The binder covers a largely hydrophobic patch, rich in phenylalanine and edged by loops, on the FKBP-type PPIase domain of trigger factor from Polynucleobacter asymbioticus. It is a 71-residue minibinder whose third helix lies on that patch while its second helix meets a neighboring loop.

Target sequence: GDQVVIDFVGKLDGVEFAGGKAENFEFVLGEGRMLPEFEAAALGLKVGESKSFPLTFPADYHGKDVAGKTAEFTITVKSVNWAHMP

Starting binder: MRELIRRLERAIREVAREEFSSKEEALREARRRMREVLHAYEEEKGREVNAVEGLALARRMTREFLALINQ

Computed backbone of the complex, before any changes:
């Protein structure tokens, strides 16, 4: 699948939390290894566009600040690296 | 990150070979062991794995562990 590069920021009640922000984060579409929420959002965006969506962390998640909570994530697509398929 | 994935996969394979009275107990131990691996990895690197990577990895490792113990 195609590789996308995004920036993201996650917030709990409007406040950023540790580990919830990254720049130039890369992932591959269509492999099923990334969160479906991120894949779905990225597929609907052109380079330079942004989208926000909720993401719920399980109660036993390692990060204590977000465990059991729903954060609002905003992603911005920075680039797409197209994979050539036969 | 590939090192972290390898360490997590090793941990869940080790737990899958252990004996438990239920699948629920097995999963609880696998999650505990994975948290230990993640904590150790973050201490070694001096930084935290970001929340998106961490959640994606947690979902993946749980799925892989359940597949191992349902064989």
């Amino acid at each position: 699948g195609d590789q996308v590069v995004i920036d993201f920021v996650g917030k709990l009640d409007g406040v950023e939390f540790a580990g919830g922000k990254a720049e130039n984060f890369e992932f591959v579409l269509g492999e099923g290894r990334m969160l479906p929420e991120f894949e779905a959002a990225a597929l609907g965006l052109k380079v330079g566009e942004s989208k926000s969506f909720p993401l719920t962390f399980p109660a036993d998640y390692h990060g204590k600040d977000v465990a059991g909570k729903t954060a609002e994530f905003t992603i911005t697509v920075k680039s797409v690296n197209w994979a050539h398929m036969p | 990150m590939r090192e972290l994935i390898r360490r997590l996969e090793r941990a869940i394979r080790e737990v899958a070979r252990e004996e438990f009275s239920s699948k629920e107990e097995a999963l609880r131990e696998a999650r505990r062991r994975m948290r230990e691996v993640l904590h150790a990895y973050e201490e070694e690197k001096g930084r935290e794995v970001n929340a998106v990577e961490g959640l994606a990895l947690a979902r993946r490792m749980t799925r892989e562990f359940l597949a191992l113990i349902n064989q």

Every structure and binding outcome here is computed rather than measured. Each step alters the parent, meaning the best design so far, and its changes carry forward only if they improve on it.

## Step 1: H39D, N50S, G54A, R60L

Problem: Binder His39 rests on target His62, Asn50 on Phe8, Gly54 grazes Tyr61, and Arg60 sits near the like-charged Arg33. Could H39D, N50S, G54A and R60L weaken the interaction?

Solution: Yes, they are predicted to weaken it. The variant has no reliable pose, so contacts cannot tell us which change is responsible.

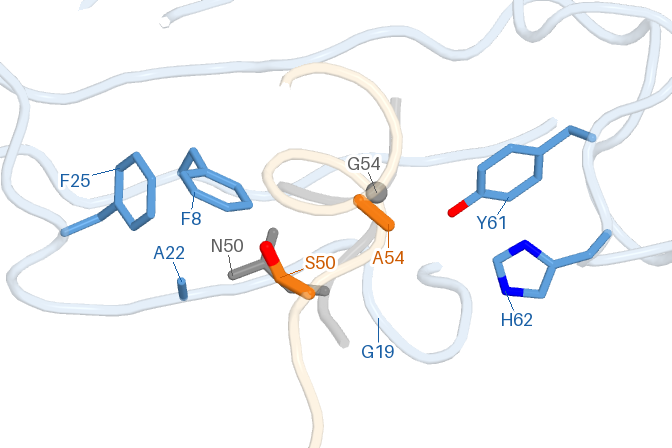
N50S and G54A near target Phe8 and Tyr61, with old side chains gray, new ones orange and target residues blue. Here and below, any dashes link polar atoms that lie close in one sampled model; some don't hold up in repeat predictions, and the text doesn't count them.

## Step 2: R35K, N50W

Problem: Binder Arg35 just reaches target Asp60, and Asn50, in the loop before helix 3, lies against target Phe8. Where does the R35K, N50W variant land relative to the parent?

Solution: Far below it in predicted binding, with no dependable pose. Lysine keeps the charge, so suspicion falls on the bulky tryptophan.

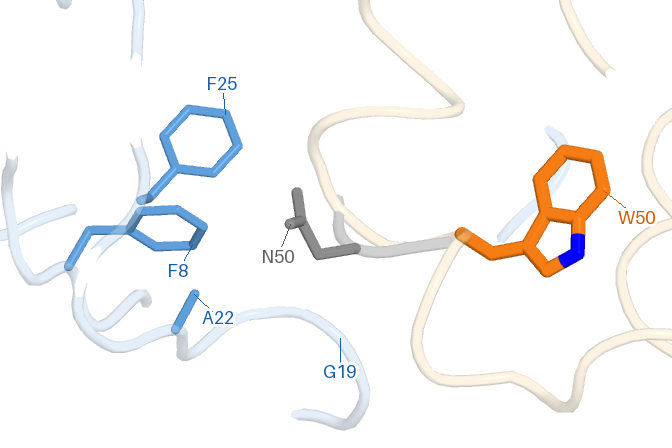
N50W laid onto the parent's pose, near target Phe8 and Phe25.

## Step 3: N50M, L55I

Problem: Binder Asn50 touches target Phe8, while binder Leu55 nestles among the target's Leu35, Leu55, Phe57, Pro58 and Tyr61. How is binding affected by N50M and L55I?

Solution: Very negatively, in a prediction that leaves the pose uncertain. Methionine lacks asparagine's polar amide and isoleucine branches closer to the backbone than leucine; either could spoil the fit.

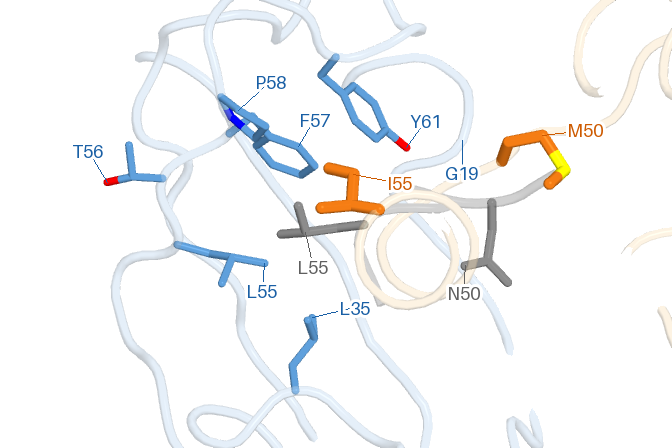
L55I and N50M laid onto the parent's pose, near target Gly19, Leu35 and Phe57.

## Step 4: E53P, R59H

Problem: On binder helix 3, Glu53 touches target Phe25, and Arg59 leans on target Leu35 and forms a salt bridge with Glu37. Would the binder bind better or worse after E53P and R59H?

Solution: Much worse, according to the prediction, and no clear pose emerges. Proline may distort the helix, and the shorter, mostly neutral histidine probably gives up the salt bridge.

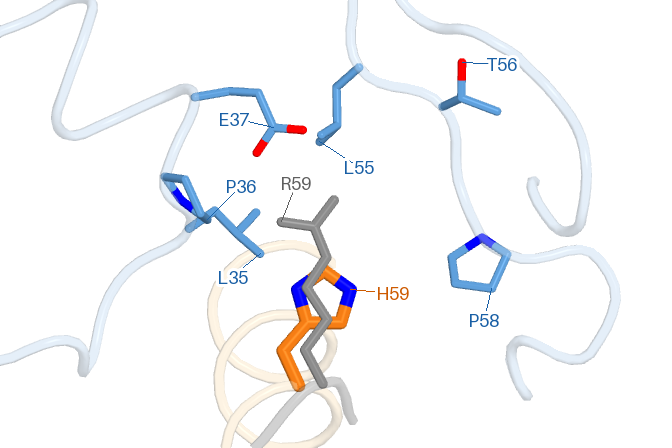
R59H near target Leu35, Pro36 and Glu37.

## Step 5: N50M, G54F

Problem: Binder Asn50 meets target Phe8, and Gly54 skims target Tyr61. What do N50M and G54F do to binding?

Solution: They sharply weaken predicted binding and leave the placement unresolved. Phenylalanine may not fit where glycine sits, though N50M could be enough to explain the loss.

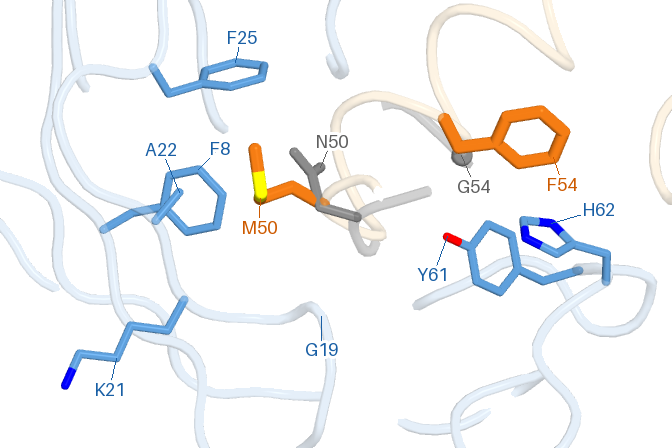
N50M and G54F near target Phe8, Tyr61 and His62.

## Step 6: R28A, A56M

Problem: Binder Arg28 has no lasting target contact, while Ala56, on helix 3, touches target Leu35. Could R28A and A56M weaken the interaction?

Solution: Unlikely; they are predicted to strengthen it, and both carry forward. Met56 reaches target Met34 as well as Leu35. A longer nonpolar side chain plausibly covers more of the patch, although R28A may contribute too.

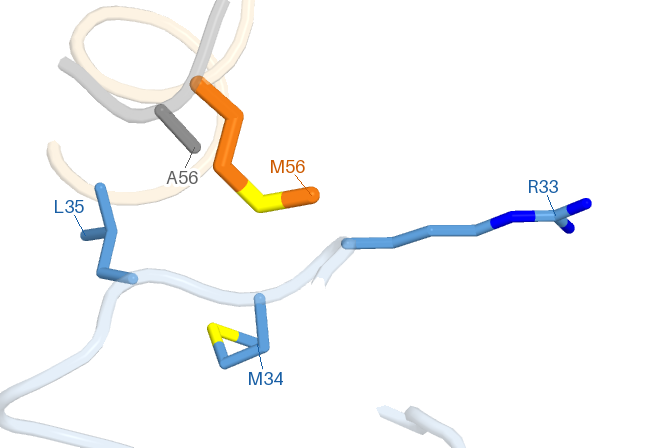
A56M beside target Arg33, Met34 and Leu35.

## Step 7: R31L, E42D, E48Q, A51K

Problem: Binder Arg31 pairs with target Asp60, Glu42 hydrogen-bonds to His62, and Glu48 touches Ala18. Binder Ala51 meets target Phe57 and Phe73 and shares a backbone hydrogen bond with Gly19. Where do R31L, E42D, E48Q and A51K land the design?

Solution: Far below the parent in predicted binding, without a trustworthy pose. Burying lysine's charge among aromatic rings could be costly, as could losing the salt bridge.

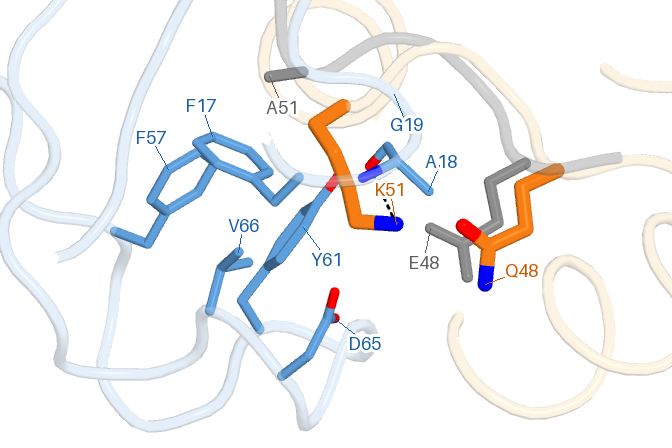
A51K and E48Q near target Ala18, Gly19 and Phe57.

## Step 8: N50Y

Problem: In this parent, binder Asn50 lies against target Phe8 and Ala22. How is binding affected by N50Y?

Solution: Very negatively, the prediction says, and the pose becomes uncertain. This lone change shows that position 50 is sensitive, perhaps because the loop needs a compact polar residue to sit close to the target.

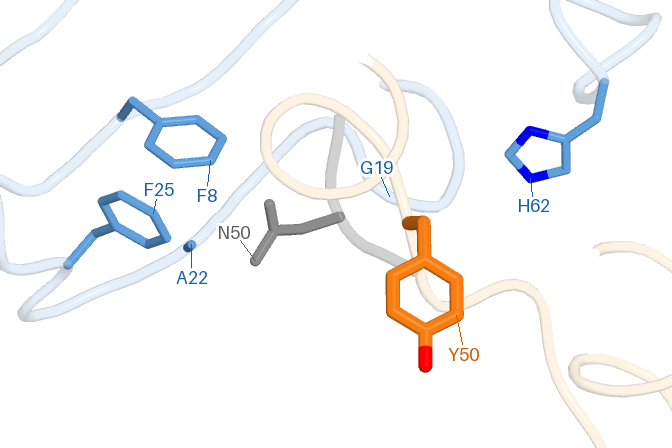
N50Y laid onto the parent's pose, near target Phe8 and Ala22.

## Step 9: A51W, G54L

Problem: Binder Ala51 contacts target Gly19, Phe57 and Phe73, and Gly54 brushes target Tyr61. Would binding be better or worse after A51W and G54L?

Solution: Far worse, as modelled, with no settled pose. Enlarging two small residues a helical turn apart may hold helix 3 off the surface.

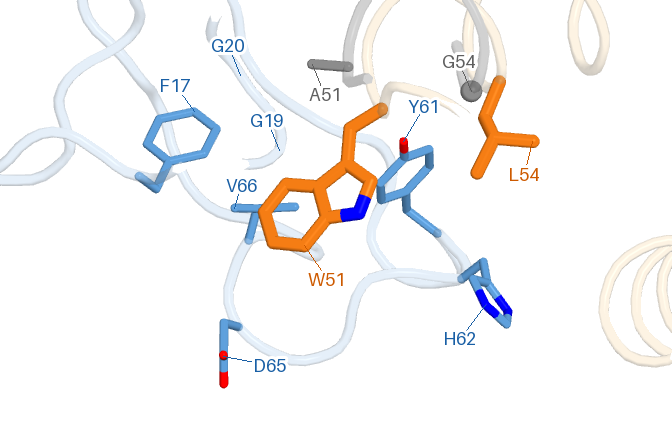
A51W and G54L near target Phe17, Gly19 and Tyr61.

## Step 10: H39Y, A51Y

Problem: Binder His39 rests on target His62 and hydrogen-bonds to its backbone, while Ala51 meets target Gly19, Phe57 and Phe73. What do H39Y and A51Y do to binding?

Solution: Nothing notable; predicted binding holds steady, and the parent stays. Tyr39 keeps the histidine's contacts, and Tyr51 reaches target Phe17, Tyr61, Gly63 and Val66. Position 51 evidently has room for a ring, but binder Val52 loses target Phe25 and Met34, which may offset the gain.

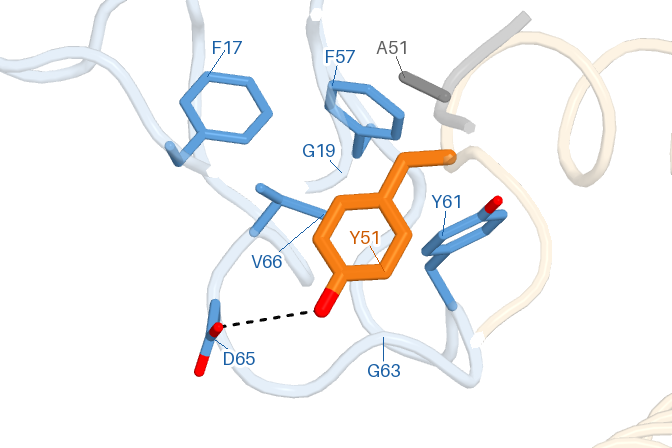
A51Y among target Phe17, Tyr61 and Val66.

## Step 11: R35N, V52S

Problem: Binder Arg35 contacts target Asp60 and His62, and Val52 sits among target Phe8, Phe25, Met34, Leu35 and Phe38. Could R35N and V52S weaken the interaction?

Solution: Yes, the predicted loss is large, and no reliable pose remains. Small, polar serine seems a poor match for that greasy pocket, though R35N may share the blame.

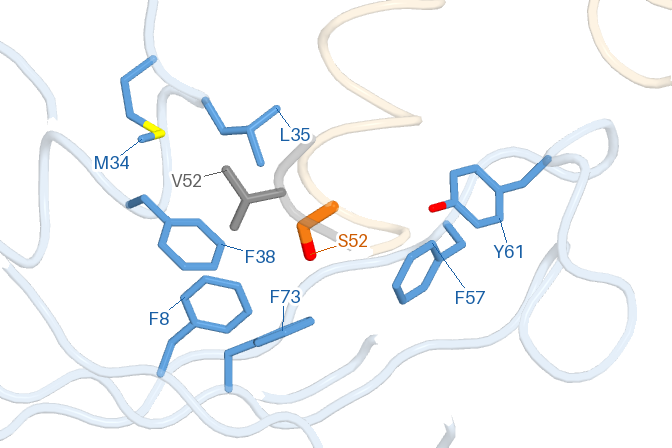
V52S laid onto the parent's pose, among target Phe8, Leu35 and Phe38.

## Step 12: E48K, E53R

Problem: Binder Glu48 lies on target Ala18, and Glu53 grazes target Phe25. Where does the E48K, E53R variant land relative to the parent?

Solution: Above it in predicted binding, so it becomes the parent. Arg53 settles against Phe25, while Lys48 only brushes Ala18. Binder Asn50 gains hydrogen bonds to the backbone of target Gly19 and Lys21, and binder Arg35 gains a salt bridge with Asp60. The added positive charge may suit acidic target residues such as Asp65.

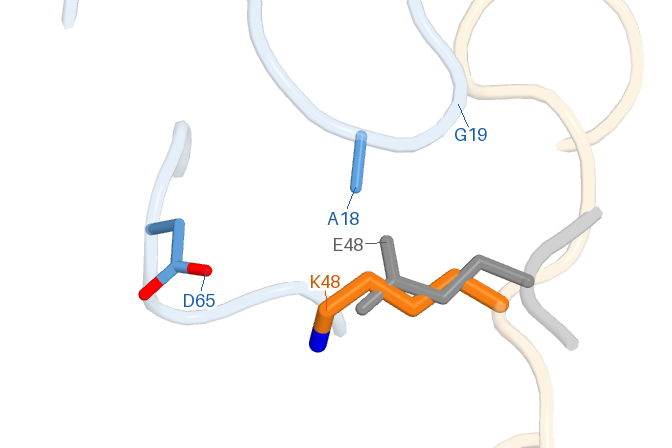
E48K near target Ala18, Gly19 and Asp65.

## Step 13: V52I

Problem: Binder Val52 now touches target Phe8, Phe38 and Phe73. How is binding affected by V52I?

Solution: It isn't, really, in the prediction, so valine stays. Isoleucine keeps those contacts and adds target Leu35. The pocket seems to accept a slightly larger branched side chain without rewarding it.

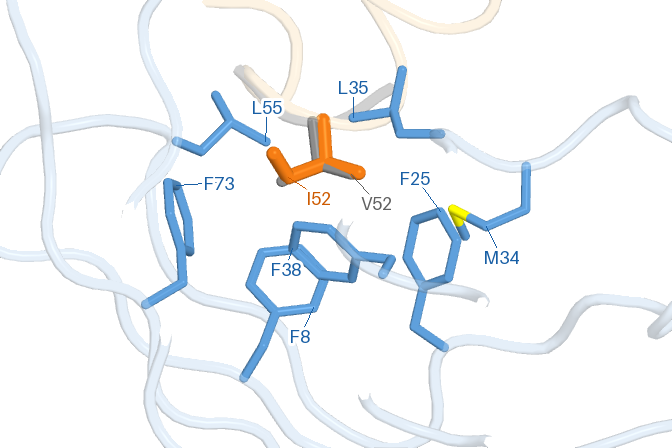
V52I among target Phe8, Leu35, Phe38 and Phe73.

## Step 14: R35N

Problem: Binder Arg35, on helix 2, lies along target Asp60 and His62, forming a salt bridge with the aspartate. Would the binder bind better or worse after R35N?

Solution: Worse, the prediction suggests. Asn35 still touches His62 and hydrogen-bonds to the Asp60 backbone, but in this parent that apparently does not make up for the lost charge pair.

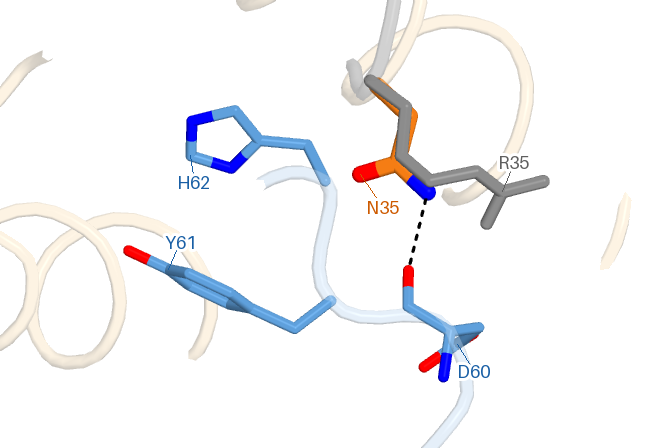
R35N beside target Asp60, Tyr61 and His62.

## Step 15: L38M

Problem: Binder Leu38, on helix 2, presses against target His62. What does L38M do to binding?

Solution: It strengthens predicted binding and carries forward. Met38 keeps the contact, binder Glu42 now also lies against His62, and binder Lys48 forms a salt bridge with target Asp65. Flexible, unbranched methionine may let the helix settle more comfortably on this loop.

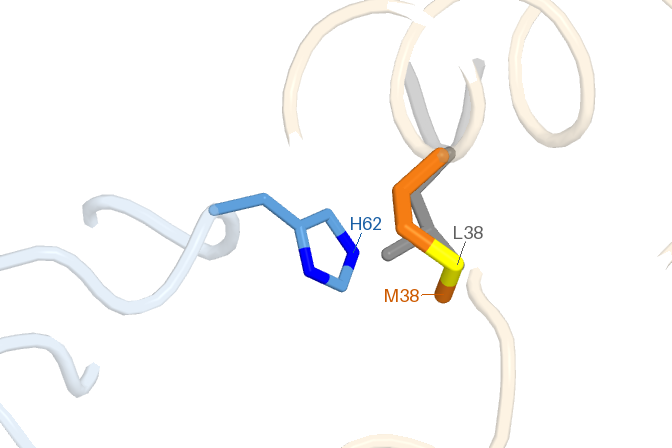
L38M beside target His62.

## Step 16: N50I, V52L, G54V, L55Y

Problem: Binder Asn50 hydrogen-bonds to target Gly19 and Lys21, Val52 and Leu55 fill the hydrophobic patch, and Gly54 skims target Tyr61. Could N50I, V52L, G54V and L55Y weaken the interaction?

Solution: Yes, a severe loss is predicted, with no convincing pose. Isoleucine cannot make asparagine's side-chain hydrogen bonds, and the added bulk probably crowds the center of the interface.

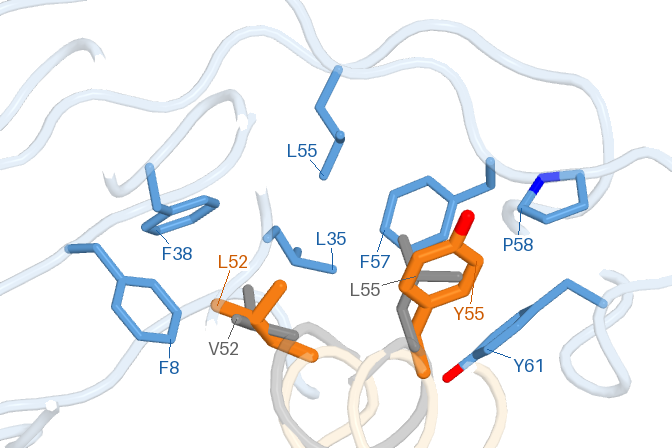
L55Y and V52L laid onto the parent's pose, near target Phe8, Leu35 and Phe57.

## Step 17: I12V, R35A, H39N, G54A

Problem: Binder Ile12 makes no steady contact, Arg35 meets target Asp60 and His62, His39 bonds to the His62 backbone, and Gly54 grazes target Tyr61. Where do I12V, R35A, H39N and G54A land the design?

Solution: Above the parent in predicted binding, and all four are kept. Ala54 rests on Tyr61, Asn39 preserves the hydrogen bond, and Ala35 touches His62 but loses the salt bridge. Alanine at 54 may fill a small gap and steady the helix, but no single change can claim the gain.

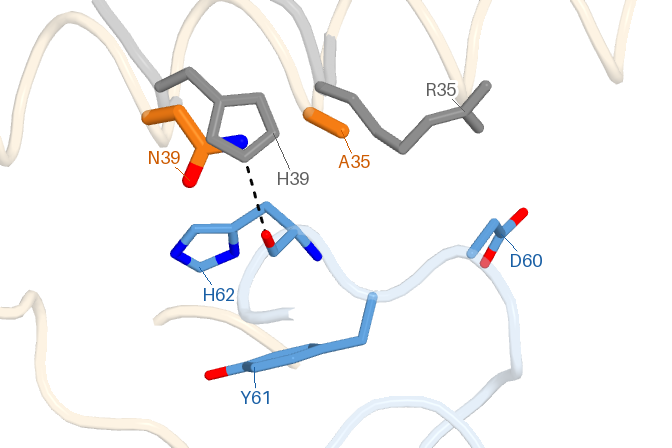
R35A and H39N beside target Asp60, Tyr61 and His62.

## Step 18: N50S, L55E

Problem: Binder Asn50 contacts target Phe8, Gly19 and Lys21, and binder Leu55 sits among the target's Leu35, Leu55, Phe57, Pro58 and Tyr61. How is binding affected by N50S and L55E?

Solution: Very negatively, as computed. Ser50 loses the hydrogen bonds to the target backbone, and Glu55 retains only Leu35 and Pro58. Serine is probably too short, and glutamate too polar for this pocket.

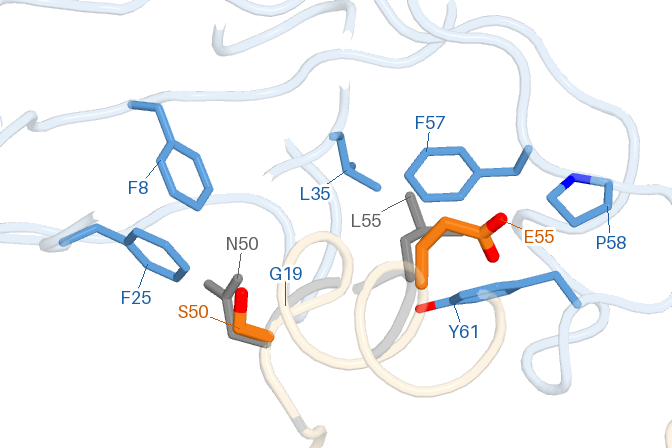
L55E and N50S near target Phe8, Gly19, Leu35 and Pro58.

## Step 19: R63A

Problem: Binder Arg63, farther along helix 3, only just reaches target Gly32. Would binding be better or worse after R63A?

Solution: Neither; it is expected to be similar, and the parent stays. Ala63 makes no lasting contact, suggesting that this position contributes little.

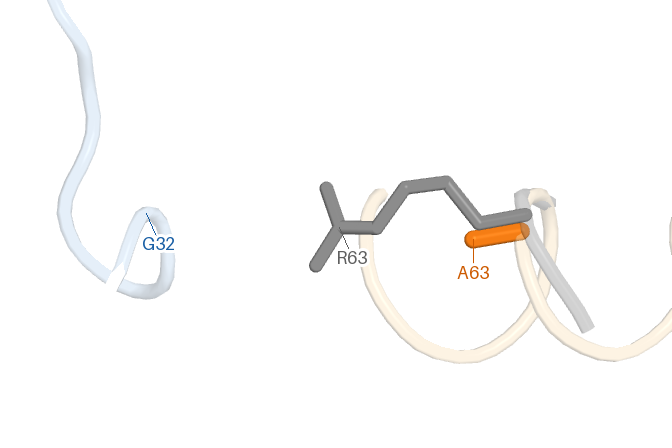
R63A near target Gly32.

## What the target wants

The best design comes from step 17 and is predicted to bind far better than the start. It carries I12V, R28A, R35A, L38M, H39N, E48K, E53R, G54A and A56M.

Final binder: MRELIRRLERAVREVAREEFSSKEEALAEARRRMAEVMNAYEEEKGRKVNAVRALMLARRMTREFLALINQ

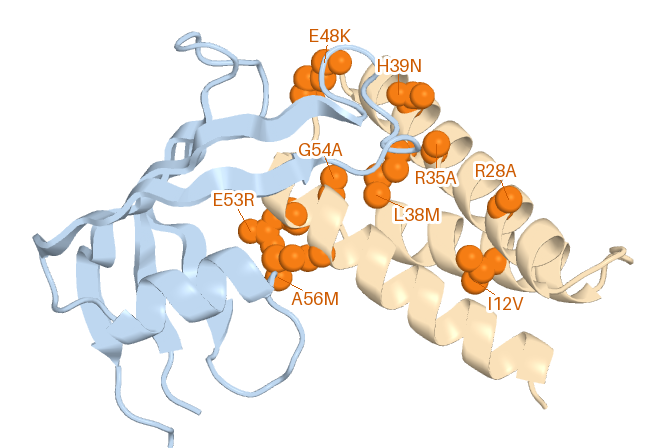
The final complex, with the target pale blue, the binder pale orange and side chains that differ from the start as orange spheres.

The predictions favor a nonpolar face on binder helix 3: valine or isoleucine at 52 among the target's phenylalanines, leucine at 55, alanine at 54 against target Tyr61, and methionine at 56 over target Met34 and Leu35. Just before them, binder Asn50 and the backbone of position 51 hydrogen-bond to the target backbone around Gly19. Alanine suffices at 51, though tyrosine also fits.

On binder helix 2, they favor Met38 and hydrogen-bonding side chains at 39 and 42 around target His62, with binder Arg31 pairing with target Asp60. Position 35 seems to depend on context, since asparagine alone hurts while alanine belongs to an improved combination. At binder positions 48 and 53, a pair of positive side chains fares better than glutamates.

The predictions argue against replacing Asn50, as every variant that does so falls behind. They also disfavor bulk at 54, polar residues at 52 or 55, lysine at 51 and proline at 53, although those warnings rest on changes made in combination.